Designing a minibinder against 30S ribosomal protein S3ae

The binder covers a mostly helical surface of 30S ribosomal protein S3ae, where aromatic and aliphatic side chains lie among charged ones. Every structure and outcome here comes from a prediction model rather than an experiment, so real binding may differ.

Target sequence: MRKGIGKLKKEFEIKLPRLFDEKIIGKTFVDKPKKIIGRKLIIYARDIWENTQKYYYKFAFKINEVKENEALVEFVGHEIARAFISKNVKRHSTRIGLYIKGNTRDGIMLVLKPIVITTKKVKTSIARSIRNEMKKFLELYISENNIDKIIRDIISDDLQRYLKKSLNIIYSISIVEIRKSEVKS

Starting binder: QYFDPGKLFDTFIDFLREFRKARKAGDQEKIKKYRDLMLAVYNQAKDTGSEDYPFIKVPVRMDLQ

Modelled complex:
């Protein structure tokens, strides 16, 4: 009778980046550490922070480094739950979404998919003005800031709050969110 | 002039609203006035290292360039 003598799996704790409080979110077991580099993970905000206001966020990470007993990950993107969008869109409002792609100040190609919901339904001309303002604001914002700053501003809701204040010049806004982000290679 | 450090972005947005109205109306005196006020808020945010500065910088590039 032959057992699996010769190769033993080693335990590695999966550690999130500093932006996520370096939280240990689980364990993985492999016989060769190099096999887990490049592996992707989906972690829900509720599993990182117990009482977060961003409970509807899920984050994508990729293992990029293995040290001793730790697998370190890098941020790849986020997405919000579809139910958040449908729950918060009122019958008499206008939903405006965009696809924004740009290089950050530190040279990272970033895709953002913002969404804005007006307090009431608006004419096409007003929707166009809001869309143009969103596009200009976010393209410049991405080009002027490093990736880590942008992610921090999304998680903290700072980006959404400043954008909402700017868009309120045009029309009253109910919700500003970044429904998806993606770091491109 | 010195603005409330806790409300730099809100103050900037108030001036931007007036600047855009003036531009639409062709009121050259108010255009100059609110451009100067917006730049004063921008410079204070920059010089004091305000957390609002990265966000004030964006509309300065959009509207004043």
């Amino acid at each position: 009778m032959r057992k699996g003598i010769g190769k033993l799996k080693k335990e590695f704790e999966i550690k999130l980046p500093r932006l996520f409080d370096e939280k240990i979110i689980g364990k993985t077991f492999v016989d060769k550490p190099k096999k887990i580099i490049g592996r992707k993970l989906i972690i829900y905000a509720r599993d990182i922070w117990e009482n977060t206001q961003k409970y509807y966020y899920k984050f994508a990470f990729k293992i990029n480094e293995v040290k001793e007993n730790e697998a370190l990950v890098e941020f790849v993107g986020h997405e919000i739950a579809r139910a958040f969008i449908s729950k918060n869109v009122k019958r008499h409002s206008t939903r405006i979404g965009l696809y924004i792609k740009g290089n950050t100040r530190d040279g990272i190609m970033l895709v953002l998919k913002p969404i804005v919901i007006t307090t009431k339904k608006v004419k096409t001309s007003i929707a166009r003005s809001i869309r143009n303002e969103m596009k200009k604001f976010l393209e410049l914002y991405i080009s002027e800031n490093n990736i880590d700053k942008i992610i921090r501003d999304i998680i903290s809701d700072d980006l959404q709050r400043y954008l909402k204040k700017s868009l309120n010049i045009i029309y009253s806004i109910s919700i500003v969110e970044i429904r998806k982000s993606e770091v491109k290679s | 002039q010195y603005f409330d450090p806790g409300k730099l972005f809100d103050t900037f947005i108030d001036f931007l609203r007036e600047f855009r109205k003036a531009r639409k109306a062709g009121d050259q005196e108010k255009i100059k006035k609110y451009r100067d006020l917006m730049l004063a808020v921008y410079n204070q945010a920059k010089d004091t290292g305000s957390e609002d500065y990265p966000f004030i910088k964006v509309p300065v590039r959009m509207d004043l360039q």

The 65-residue binder meets this surface with helices 1 and 3. Below, residues numbered above 130 always belong to the target, and the rest to the binder. Each step mutates the best design so far and is compared with it.

Step 1. V58M lengthens a helix 3 valine that rests against the target's F137 and Y141. Against the best design so far, here the starting one, it likely loses on binding by a wide margin. M58 finds no steady contact, the binder shifts, and P54 leaves K149. A short, branched side chain probably fits these rings better than a long, flexible one.

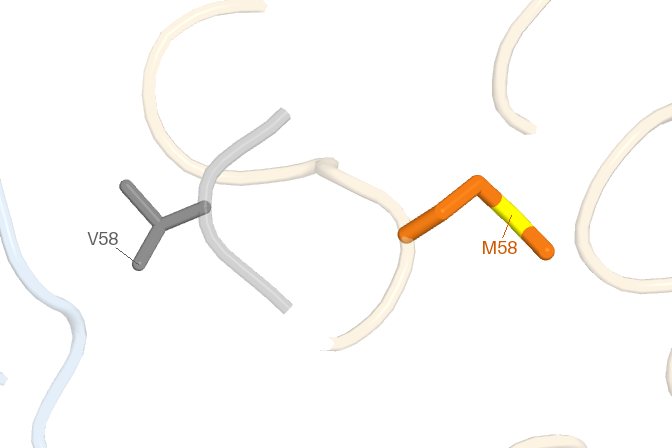
V58M, with the old binder laid onto the new pose and no target residue near enough to draw in blue, the old side chain in gray and the new in orange. Each close-up shows one of several predicted models, with close polar atoms joined by dashes; the text goes by what most predictions agree on, which may be fewer bonds.

Step 2. F9I replaces a helix 1 ring lying against the target's Y162 and K165. The variant's predicted binding is stronger, and it becomes the best design so far. I9 keeps only Y162, but I13 gains Y162 and K165, and P59 reaches F137, while D52 loses Y162. The smaller side chain may let its neighbours settle closer.

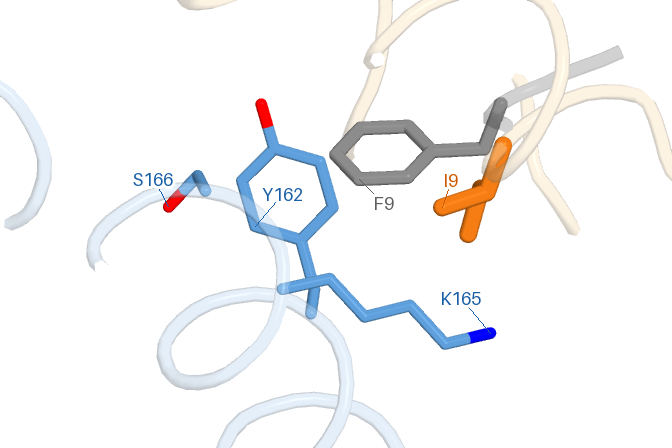
F9I with target residues Y162, K165 and S166.

Step 3. I9V+R20F+M62Y changes the isoleucine on Y162, an arginine salt-bridged to E133, and a methionine touching K136, F137 and L140. With these mutations, predicted affinity falls steeply. No reliable bound arrangement emerges. Lost charge pairing or crowding by the new rings could contribute, but no single mutation can be blamed.

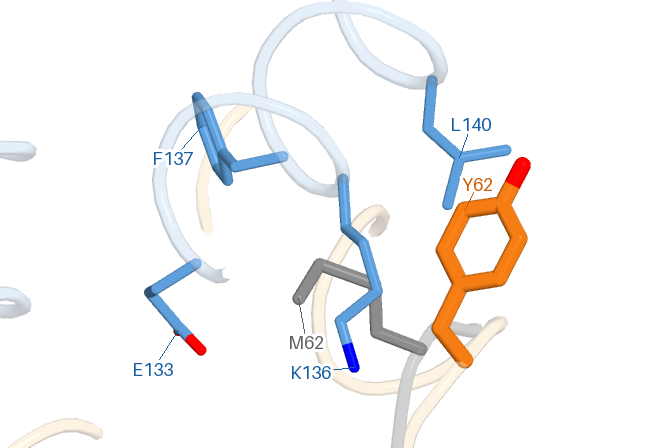
M62Y, laid onto the earlier design's pose, with target residues E133, K136, F137 and L140.

Step 4. I13R puts a long, positive side chain in helix 1, where isoleucine touches the target's Y162, K165, S166 and I169. It likely loses heavily on binding to the best design so far. The model cannot place the binder with confidence. Arginine plausibly suits this largely nonpolar contact poorly, especially beside the positive K165.

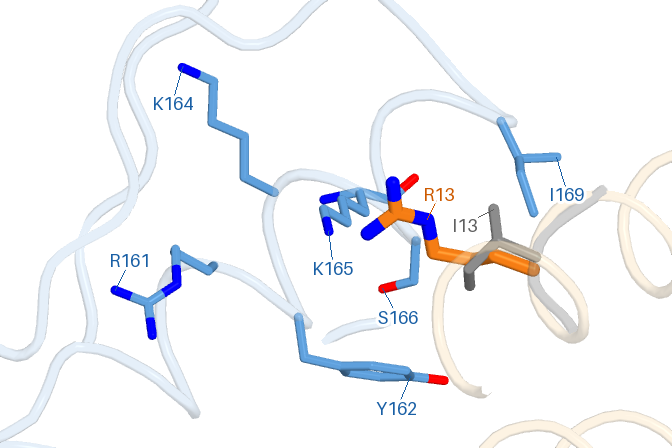
I13R, laid onto the earlier design's pose, with target residues including Y162, K165, S166 and I169.

Step 5. F55Y adds a hydroxyl to the helix 3 ring nestled among the target's Y141, D153, D158, L159 and Y162. Binding is predicted to be much weaker. Y55 forms hydrogen bonds to D153 and the L159 backbone, but loses Y141, and P59 leaves F137. Accommodating the hydroxyl may disturb the packing, so new hydrogen bonds need not mean a better interface.

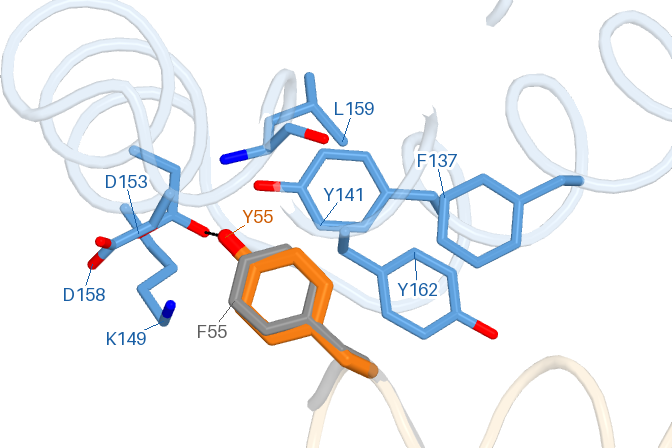
F55Y with target residues including Y141, D153, L159 and Y162.

Step 6. I13N swaps the isoleucine on Y162, K165, S166 and I169 for a small, neutral amide. Expected affinity drops sharply, and the binder's placement is again uncertain. Since asparagine is uncharged, charge alone cannot explain both losses here. Giving up isoleucine's nonpolar surface is a likelier common cause.

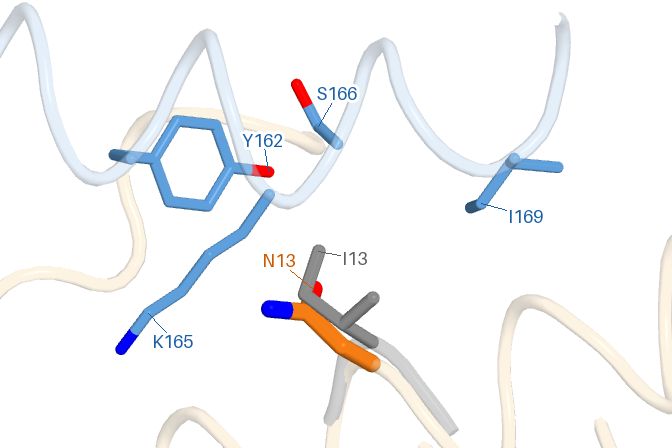
I13N, laid onto the earlier design's pose, with target residues Y162, K165, S166 and I169.

Step 7. P59L replaces a helix 3 proline touching the target's F137. It likely wins on binding and is carried forward alongside F9I. L59 still touches F137, I9 gains K165 and D52 recovers its hydrogen bond to Y162, although I13 loses Y162 and F55 loses D158. Leucine offers more nonpolar surface and restores a backbone NH, which may steady the helix.

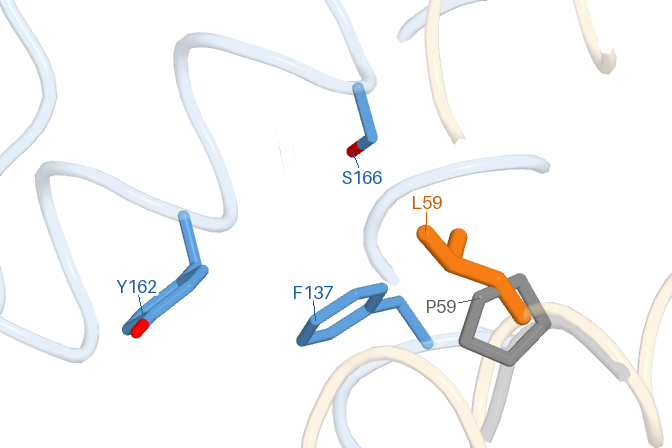
P59L with target residues F137, Y162 and S166.

Step 8. E51K reverses the charge of a loop residue that only grazes the target's Y162. Predicted binding is on par with the best design so far, which is retained. K51 also just brushes Y162, so its charge probably has little to act on.

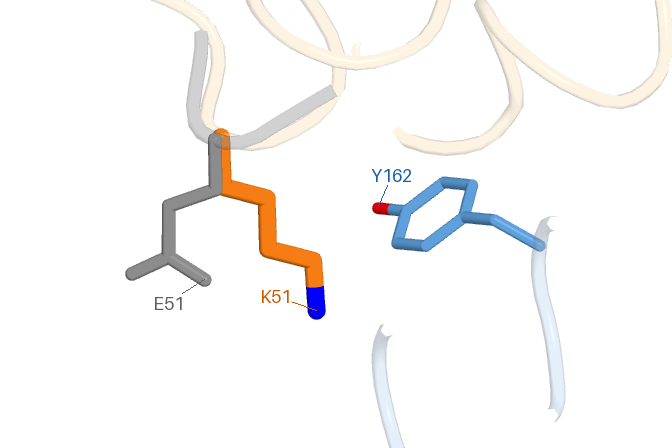
E51K with target residue Y162.

Step 9. I13Q introduces a longer amide where isoleucine now touches the target's K165, S166 and I169. Modelled affinity falls a long way. Q13 keeps only K165, and a new contact between M62 and L140 does not compensate. A polar side chain again seems a poor substitute beside I169.

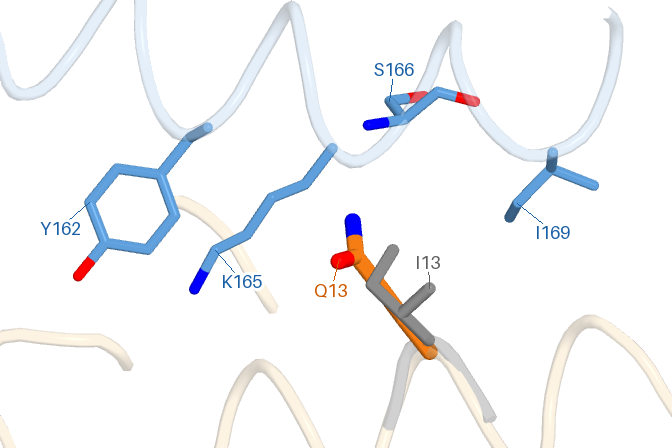
I13Q with target residues Y162, K165, S166 and I169.

Step 10. G6E adds an acidic side chain at a loop position with no steady target contact. It likely ties on binding and is not kept. E6 finds no lasting partner either, presumably because it lies outside the interface, and I13's loss of S166 has little apparent effect.

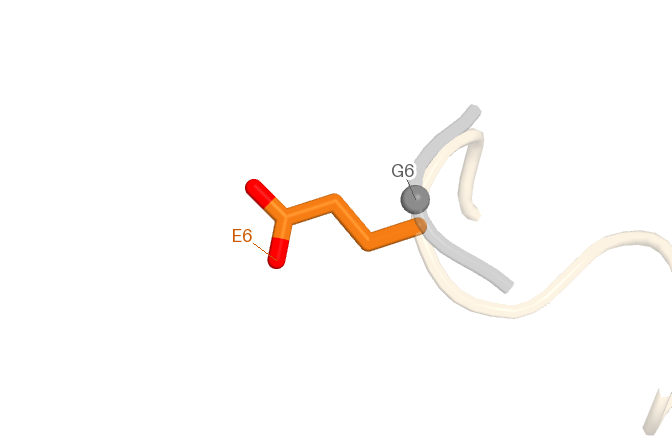
G6E, with no target residue close enough to draw.

Step 11. I9F+E51K+K57L changes the isoleucine on Y162 and K165, the glutamate grazing Y162, and a helix 3 lysine salt-bridged to E144. Binding is predicted to be stronger, and all three mutations join P59L in the best design so far. F9 touches Y162 and K165, L57 lies against E144, and K51 pairs with D158, though near the like-charged R161. M62 gains L140, while I13 loses K165. Earlier, E51K alone tied and isoleucine beat phenylalanine at position 9. That makes K57L a tempting explanation, but it is never tested alone, and the mutations may act together.

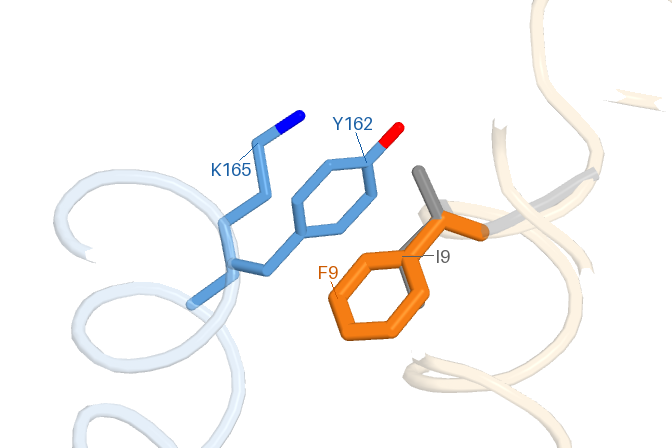
I9F with target residues Y162 and K165.

Step 12. K51L removes the loop lysine that pairs with the target's D158 near R161. Predicted affinity is preserved, and K51 stays. L51 merely brushes Y162. The salt bridge seems to be worth little overall, perhaps because repulsion from R161 offsets it.

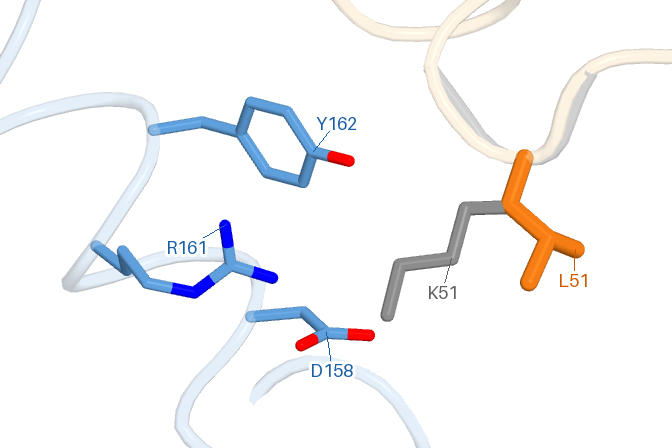
K51L with target residues D158, R161 and Y162.

Step 13. F9L trades the restored ring on the target's Y162 and K165 for leucine. Against the best design so far, it likely loses on binding. L9 keeps only Y162, while F55 regains D158. Isoleucine also gave up K165 in step 2 yet fared better, so that contact alone does not explain the result. Side-chain shape and the surrounding mutations may both matter.

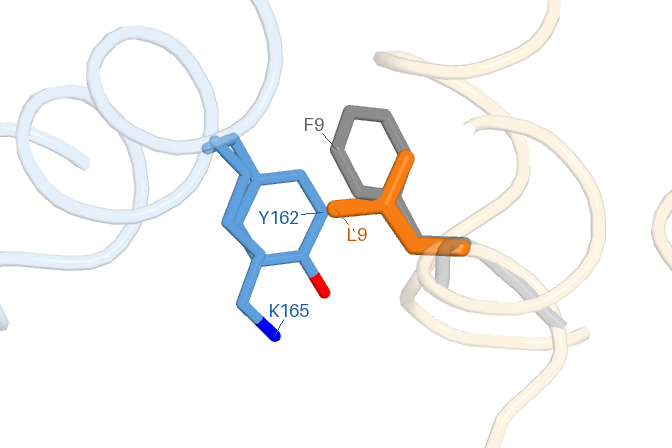
F9L with target residues Y162 and K165.

Step 14. R61L replaces a helix 3 arginine that lies against the target's L140 and E144 and forms a salt bridge with the latter. Expected binding is about the same, so R61 remains. Leucine still touches both residues, suggesting that packing can serve here without the charge pair.

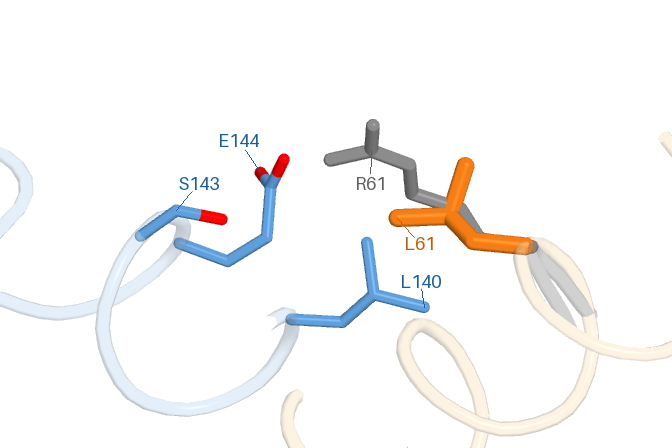
R61L with target residues L140, S143 and E144.

Step 15. D52K reverses the charge of a helix 3 residue that touches and hydrogen-bonds to the target's Y162. Modelled affinity holds level, and D52 is kept. K52 stays against the ring without the hydrogen bond, and F55 gains D158. That bond appears dispensable, consistent with step 2.

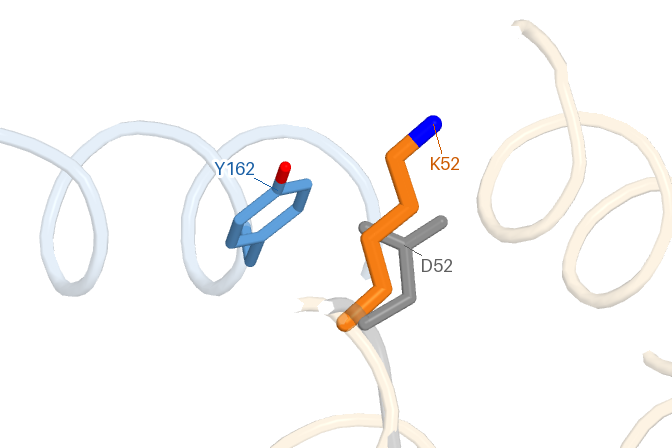
D52K with target residue Y162.

Step 16. I13W places a large aromatic group where isoleucine touches the target's S166 and I169. It likely loses on binding by a large margin. W13 keeps only I169, and R17 comes away from that residue. Tryptophan is largely nonpolar, so this position probably demands a compact shape as well as hydrophobicity.

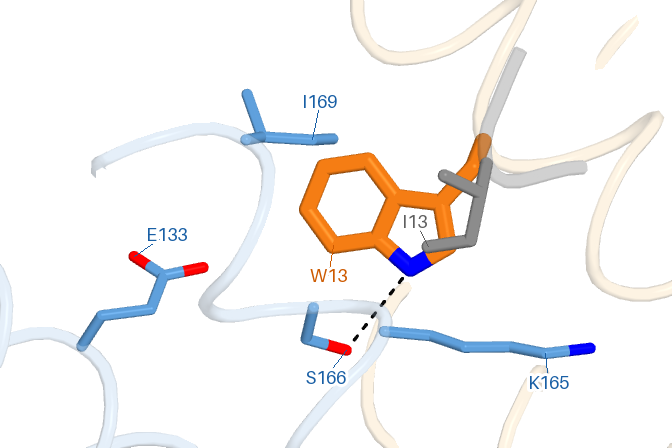
I13W with target residues E133, K165, S166 and I169.

Step 17. R17S+R20L+M62L changes the helix 1 arginines that rest on I169 and pair with E133, plus the methionine touching E133, K136, F137 and L140. Predicted binding is weaker, and the variant is set aside. S17 and L20 only skim I169, and the E133 salt bridge is gone. L62 keeps K136, F137 and L140, but loses E133 and the backbone hydrogen bond to K136. Any of these losses could contribute.

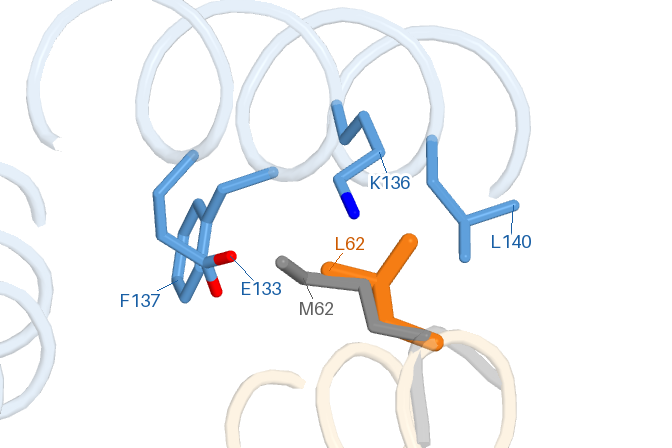
M62L with target residues E133, K136, F137 and L140.

The best design overall comes from step 11. It differs from the start by E51K+K57L+P59L, with position 9 back to phenylalanine. Its interface is modelled confidently, and its predicted binding is far stronger than the starting binder's.

Final binder: QYFDPGKLFDTFIDFLREFRKARKAGDQEKIKKYRDLMLAVYNQAKDTGSKDYPFILVLVRMDLQ

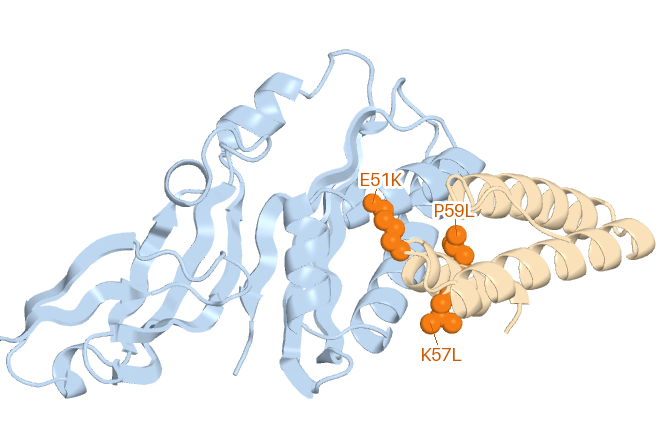
The final complex, with the target pale blue, the binder pale orange and side chains that differ from the start as orange spheres.

For this target, the predictions favor closely fitted nonpolar side chains. On the binder's helix 3, they favor phenylalanine at 55 among the target's F137, Y141, L159 and Y162, valine at 58 against F137, L140 and Y141, and leucine over proline at 59 beside F137. On helix 1, they favor isoleucine at 13 against S166 and I169, and phenylalanine or isoleucine at 9 against Y162, depending on context. L57 belongs to an improved combination, and R17, R20 and M62 are sensible to keep, though none is tested alone.

Binder positions 6, 51, 52 and 61 tolerate the replacements tried, even where a salt bridge or hydrogen bond disappears. The changes to avoid, according to the predictions, are polar or bulky residues at 13, a hydroxyl on the ring at 55, methionine at 58 and, in the final design, leucine at 9.